# Fitting an antibody Fv to ThiS

An arginine on a helix marks this site on the bacterial thiamine biosynthesis protein ThiS. The site also takes in strands rich in leucine and isoleucine, neighbouring loops and a tail ending in glycines. All structures and outcomes here are computed predictions, untested by experiment.

Target: METVSVNGNIIEWTEGMTVRDVLNVMKYTFKLLIVDVNGEHVKRDQYDTYKVPKNSEVNVIHLMSGG

Starting Fv: VH: QVQLPESGPRLVKPSETLSLTCSVSGESDPNSVTLFTWIRQHPGKGLEWIGNIDEYGDTDYSPSLKTRLTISIDTSKNQFYLRLNSATAADTAVYYCARRDEKYNHRTGRIEYTTVWGQGTTVTVSS VL: DIVMTQSPLSLPVTPGEPASISCRSSQSLLNVDGNNNLDWYLQKPGQSPQLLIYLASNRASGVPDRFSGSGSGTYFTLKISRVEAEDVGVYYCMQTLETPWTFGQGTKVEIK

Predicted structure:
């Protein structure tokens, strides 16, 4: 099974998986995030097109709560 | 260096709209997430948060001002704006804009950030 | 809303002495990412506020090392190891964990 690490949590990787897919699997619906894939910042306008490599380390930082 | 001059009319009549522009200069870091903020300070008083807007136009407003408040951004001009409708004397204050940049340092696992405030502009609401 | 309470509200100091300002929040400021979303600002007379400490304990760029921040959860402290005359002004804590962002009332530091 091929995987991706998200904030230290292991999820299954699938071919063509995007940052948006990762956020959806993790249920990260926060308004303002920093997303880092293997040291690269992924902007919000890239979430739907940025393909996450297998065995990647993804870090999702929540900047604030509320709203 | 980032600079944030505020501009707009300094005298506003009651019931009119208070309107300010914040002009942002300096290079943005494409690896940062940026948030723009309006804050005010009433004469002789402390600081009061008005609202935020991000670089995508998403806003959060102070509940006490929300019904009168609009914050907007024009990224092509590097400007963001404050409109406060139906001004009263209670809106007399120094108005500040601010820019907050945050980024994740992958090597250290830490968030790094900077914030820069404008010099402030005094708005008086008076007949 | 998260209420921020500073103590003391007025702090007369002698240059060369240490100073300490506390800030309490009505809720924990610990974020899910492990940071405390608490900043300290100094507003010198006639100036806009300037950032001193972010995320409870990190000094902002250009801030002298005599300034330090500590604390977690609901109680935070700003310390000045040796006060200088240029340190006078009003110090504010601010939480950024959730909107509305809220400030402490301010602590006026002045030379006695």
């Amino acid at each position: 099974m091929e995987t991706v690490s998200v904030n230290g949590n292991i999820i299954e990787w699938t071919e063509g998986m995007t940052v948006r897919d990762v956020l959806n699997v993790m249920k990260y619906t926060f308004k303002l995030l920093i997303v880092d894939v293997n040291g690269e910042h992924v902007k919000r306008d890239q979430y739907d097109t940025y393909k996450v490599p297998k065995n990647s380390e993804v870090n999702v930082i929540h900047l604030m709560s509320g709203g | 260096q980032v600079q944030l001059p505020e501009s707009g009319p300094r005298l506003v009549k009651p019931s009119e709209t208070l309107s300010l522009t914040c002009s942002v200069s300096g290079e943005s870091d494409p690896n940062s997430v940026t948030l723009f903020t309006w804050i005010r300070q009433h004469p002789g008083k402390g600081l009061e948060w008005i609202g935020n807007i991000d670089e995508y136009g998403d806003t959060d407003y102070s509940p006490s001002l929300k019904t009168r408040l609009t914050i907007s951004i024009d990224t092509s001009k590097n400007q963001f704006y404050l409109r406060l409708n139906s001004a009263t004397a209670a809106d007399t204050a120094v108005y500040y804009c601010a820019r907050r940049d945050e980024k994740y340092n992958h090597r250290t696992g830490r968030i790094e950030y900077t914030t820069v405030w404008g010099q402030g502009t005094t708005v008086t609401v008076s007949s | 809303d998260i209420v921020m309470t500073q103590s003391p509200l007025s702090l007369p100091v002698t240059p060369g002495e240490p100073a300490s300002i506390s800030c309490r929040s009505s809720q924990s400021l610990l974020n899910v990412d492990g940071n405390n979303n608490l900043d300290w600002y100094l507003q010198k007379p006639g100036q806009s506020p300037q950032l001193l400490i972010y995320l409870a304990s990190n000094r902002a760029s250009g801030v002298p090392d005599r300034f330090s921040g500590s604390g977690s959860g609901t109680y935070f402290t700003l310390k000045i190891s040796r006060v200088e005359a240029e340190d006078v002004g009003v110090y504010y804590c601010m939480q950024t964990l959730e909107t509305p962002w809220t400030f402490g009332q301010g602590t006026k530091v002045e030379i006695k």

HC and LC mark the binder's heavy and light chains, and residues without a prefix belong to ThiS. Numbering is sequential along each chain.

In the starting model, HC D54, HC Y56 and HC D58 gather around that arginine, R44. CDR-H3 lies across the strands, while the light chain follows I61 through S65. Each mutant is built on, and compared with, the best design so far, called the reference.

Mutant 1. The variant pairing HC N31Q with LC N31L is predicted to bind far worse. In the reference, HC N31 of CDR-H1 hydrogen-bonds through its backbone to H41, and LC N31 of CDR-L1 bonds to the backbone of H62. A leucine side chain cannot hydrogen-bond, but the mutant has no reliable pose, and neither swap can be blamed alone.

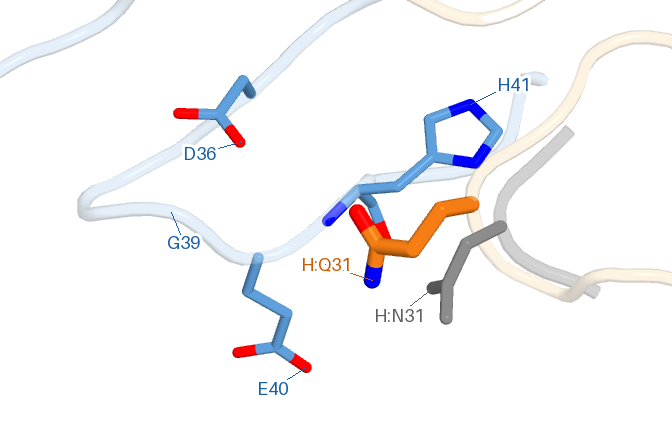
HC N31Q is shown with the old side chain in gray, the new in orange, and target residues D36, G39, E40 and H41 in blue. Only one of the repeated predictions is pictured each time, with dashes for its possible hydrogen bonds; only those that persist from model to model count as bonds in the text.

Mutant 2. The sequence containing HC Y56R is expected to bind far more loosely. This CDR-H2 tyrosine rests against R44 and hydrogen-bonds to its backbone. The mutant cannot be placed with confidence, so repulsion between the arginines is only a plausible explanation.

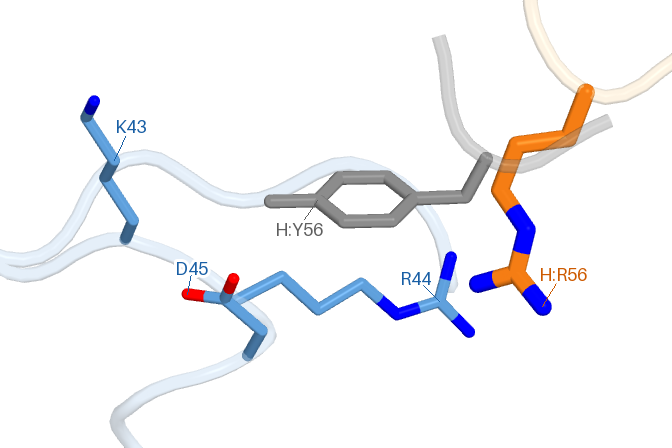
HC Y56R is shown with K43, R44 and D45.

Mutant 3. The likely effect of HC N31Y is weaker predicted binding. The asparagine sits against H41, where a bulky ring may not fit, though there is no dependable pose to confirm this.

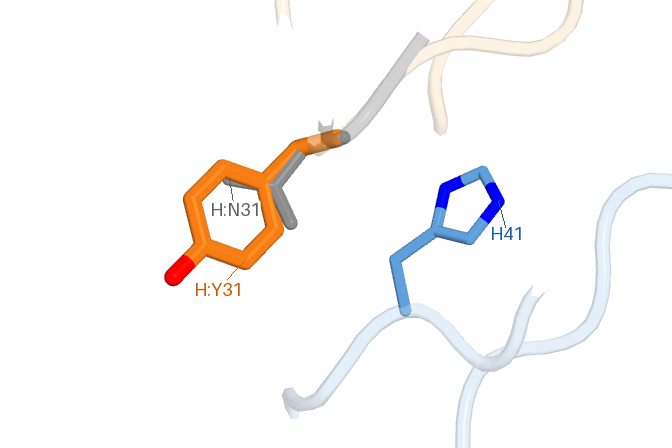
HC N31Y is shown with H41.

Mutant 4. The HC Y104R variant binds worse in the model. The CDR-H3 tyrosine spans D36, N59 and I61 on the strands. Arginine could in principle pair with D36, yet no convincing pose emerges, suggesting that this surface prefers a flat ring.

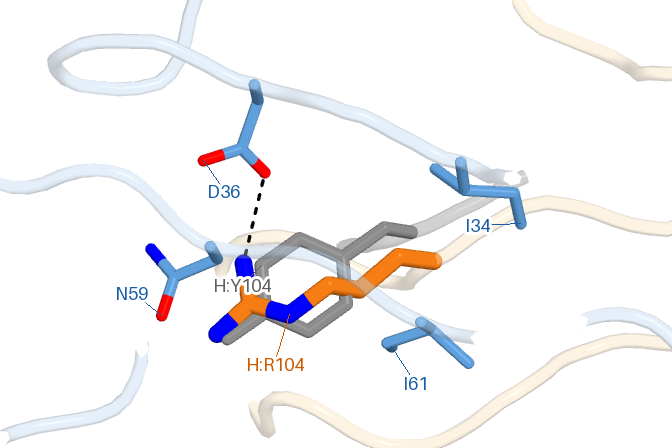
HC Y104R is shown with I34, D36, N59 and I61.

Mutant 5. The sequence containing LC L97F is predicted to bind more tightly and becomes the reference. This CDR-L3 position keeps its backbone-to-backbone hydrogen bond with S65, and the new ring lies against S65 and G67, perhaps covering these small tail residues better. Elsewhere, HC D58 gains a salt bridge to K31 and LC D33 bonds to H62, while LC N31 lets go of H62 and HC V33 leaves L32.

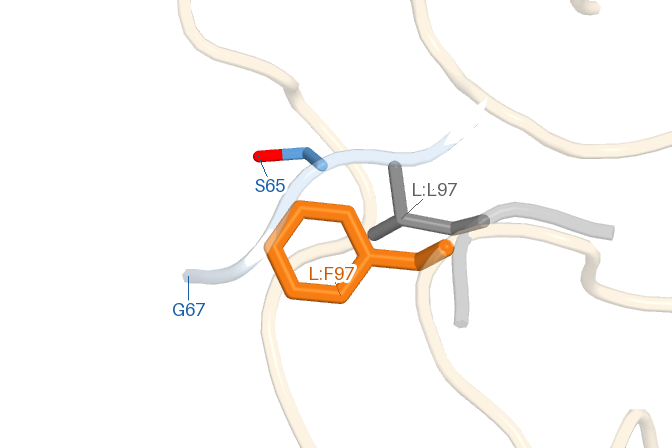
LC L97F is shown with S65 and G67.

Mutant 6. The expected effect of LC E98L is much weaker binding. The CDR-L3 glutamate only grazes S65, whereas leucine settles against it. However, HC D58 cedes its K31 salt bridge to HC D60, and packing is lost between HC N31 and H41 and between LC V32 and H62. Some earlier contacts return, so these shifts do not readily explain so large a drop.

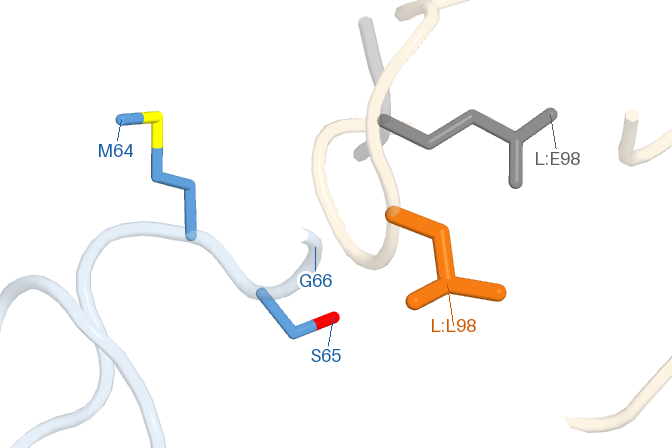
LC E98L is shown with M64, S65 and G66.

Mutant 7. The variant with HC E102Y and LC N35R is predicted to bind far better, and both swaps carry forward. HC Y102 in CDR-H3 meets L63 as the glutamate does, and an uncharged ring plausibly suits that greasy neighbour better. LC R35 in CDR-L1 just brushes I61, where the asparagine has no lasting contact. HC Y104 also reaches I34, HC P30 bonds through its backbone to H41, and LC N31 regains H62. The credit belongs to the pair, since neither swap is tested alone.

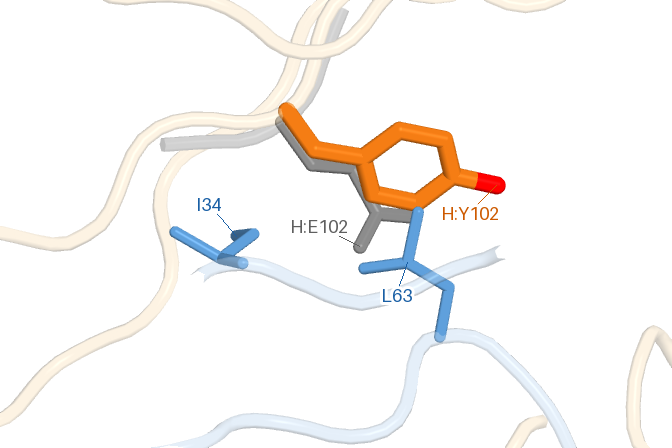
HC E102Y is shown with I34 and L63.

Mutant 8. The sequence containing HC N31S binds about as tightly in the model, and the reference stays. Serine keeps the hydrogen bond to H41, which uses the binder's backbone and so need not depend on asparagine.

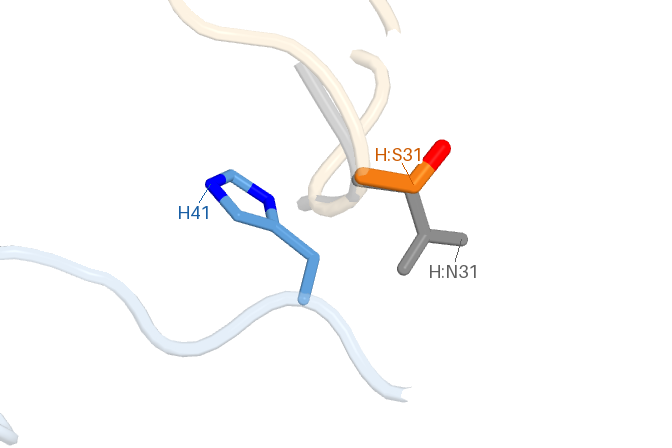
HC N31S is shown with H41.

Mutant 9. HC K103T is expected to make binding neither much stronger nor much weaker, and is not kept. Lysine and threonine both merely skim I34, so this CDR-H3 side chain probably contributes little.

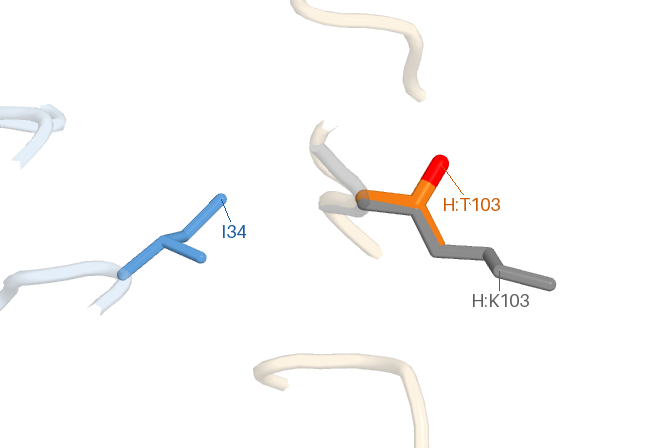
HC K103T is shown with I34.

Mutant 10. The variant with LC V32H and LC D33T is predicted to bind worse. In the reference, LC V32 nestles against H62, S65 and G66 and pairs backbones with S65, while LC D33 touches I61 and hydrogen-bonds to H62. Neither replacement holds a steady contact, and LC N31 and LC N37 lose their bonds to the target's backbone. CDR-L1 appears to release the tail, though either swap could be responsible.

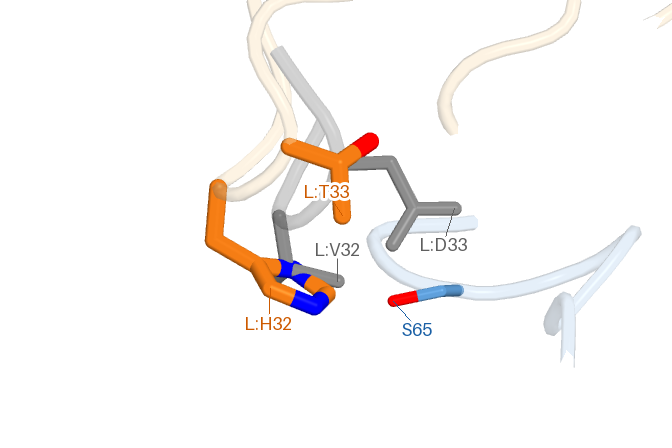
LC V32H and LC D33T are shown with S65, with the old binder laid onto the new pose.

Mutant 11. The sequence containing HC S32T and HC V33I is modelled as binding more loosely. HC T32 keeps the serine's backbone bond to K43, but HC I33 meets H41 instead of the valine's partners, I34 and L63. HC P30 and HC N31 also lose their backbone bonds to H41. Extra bulk from either swap may displace CDR-H1.

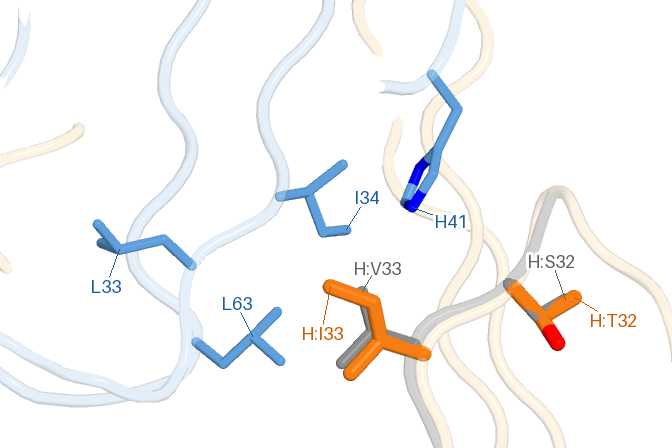
HC V33I and HC S32T are shown with L33, I34, H41 and L63.

Mutant 12. The predicted effect of HC Y113I is stronger binding, making this the reference. Neither residue at this CDR-H3 position steadily touches ThiS, so the benefit is presumably indirect, perhaps through loop shape. HC Y102 now reaches I34, HC N31 leans on H41, and LC N31 bonds to the backbone of M64, while LC N37 loses its bond to L63.

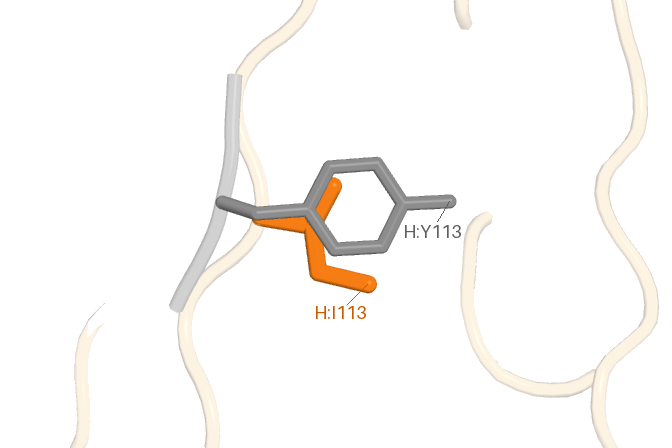
HC Y113I is shown with no target residue near enough to draw.

Mutant 13. The HC P30Y variant is predicted to bind about the same and is set aside. Tyrosine keeps this CDR-H1 position's backbone bond to H41, trades the bond to K43 for packing, and hydrogen-bonds to Q46. Meanwhile HC Y102 loses I34, so gains and losses may cancel.

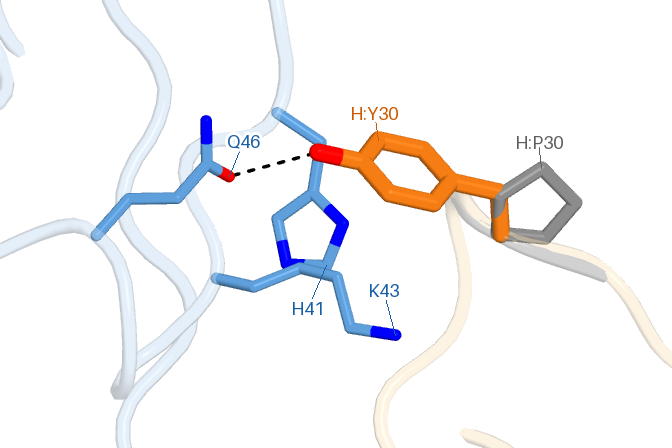
HC P30Y is shown with H41, K43 and Q46.

Mutant 14. The sequence containing HC S32R binds with roughly unchanged predicted tightness, so the reference stands. Serine here only brushes H41 and K43, and arginine only H41. HC Y102 again slips off I34, apparently at little cost.

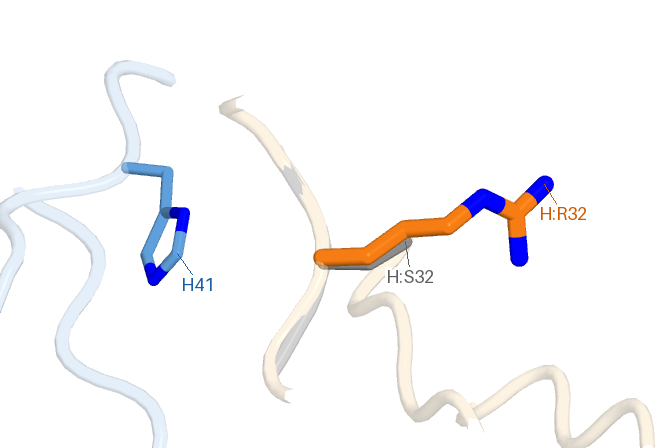
HC S32R is shown with H41.

Mutant 15. HC N31S, tried on the newer reference, has little expected effect on binding and is not adopted. Serine gives up the asparagine's packing against H41 but retains the backbone bond, suggesting that this packing is dispensable.

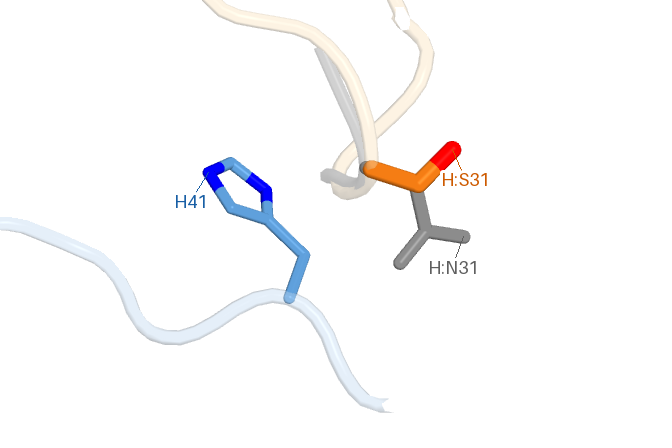
HC N31S is shown beside H41.

The best design is mutant 12, which carries HC E102Y, HC Y113I, LC N35R and LC L97F. It is predicted to bind far better than the start, and its interface is modelled with confidence.

Final Fv: VH: QVQLPESGPRLVKPSETLSLTCSVSGESDPNSVTLFTWIRQHPGKGLEWIGNIDEYGDTDYSPSLKTRLTISIDTSKNQFYLRLNSATAADTAVYYCARRDYKYNHRTGRIEITTVWGQGTTVTVSS VL: DIVMTQSPLSLPVTPGEPASISCRSSQSLLNVDGRNNLDWYLQKPGQSPQLLIYLASNRASGVPDRFSGSGSGTYFTLKISRVEAEDVGVYYCMQTFETPWTFGQGTKVEIK

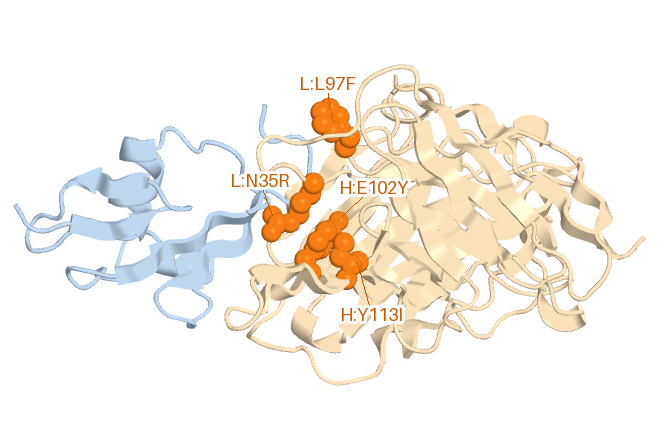
The final complex has ThiS in pale blue and the binder in pale orange, with side chains that differ from the start as orange spheres.

Over the strands and adjoining loops, the predictions favor uncharged cover, with HC V33 and HC Y102 against I34 and L63, and HC Y104 reaching across to I61. Around R44 they favor the ring of HC Y56 and the acids HC D54 and HC D58, the latter also pairing with K31. H41 is held mainly by the CDR-H1 backbone, where a small polar residue suffices at HC 31. Toward the tail, they favor keeping LC N31, LC V32 and LC D33 around H62, LC W101 against M64, and an aromatic LC 97 beside S65. Away from the target, isoleucine is preferred to tyrosine at HC 113.

The predictions argue against arginine at HC 56 or HC 104, tyrosine at HC 31 and leucine at LC 98. They also disfavor enlarging HC 32 and HC 33 together, and swaps that pull CDR-L1 away from the tail.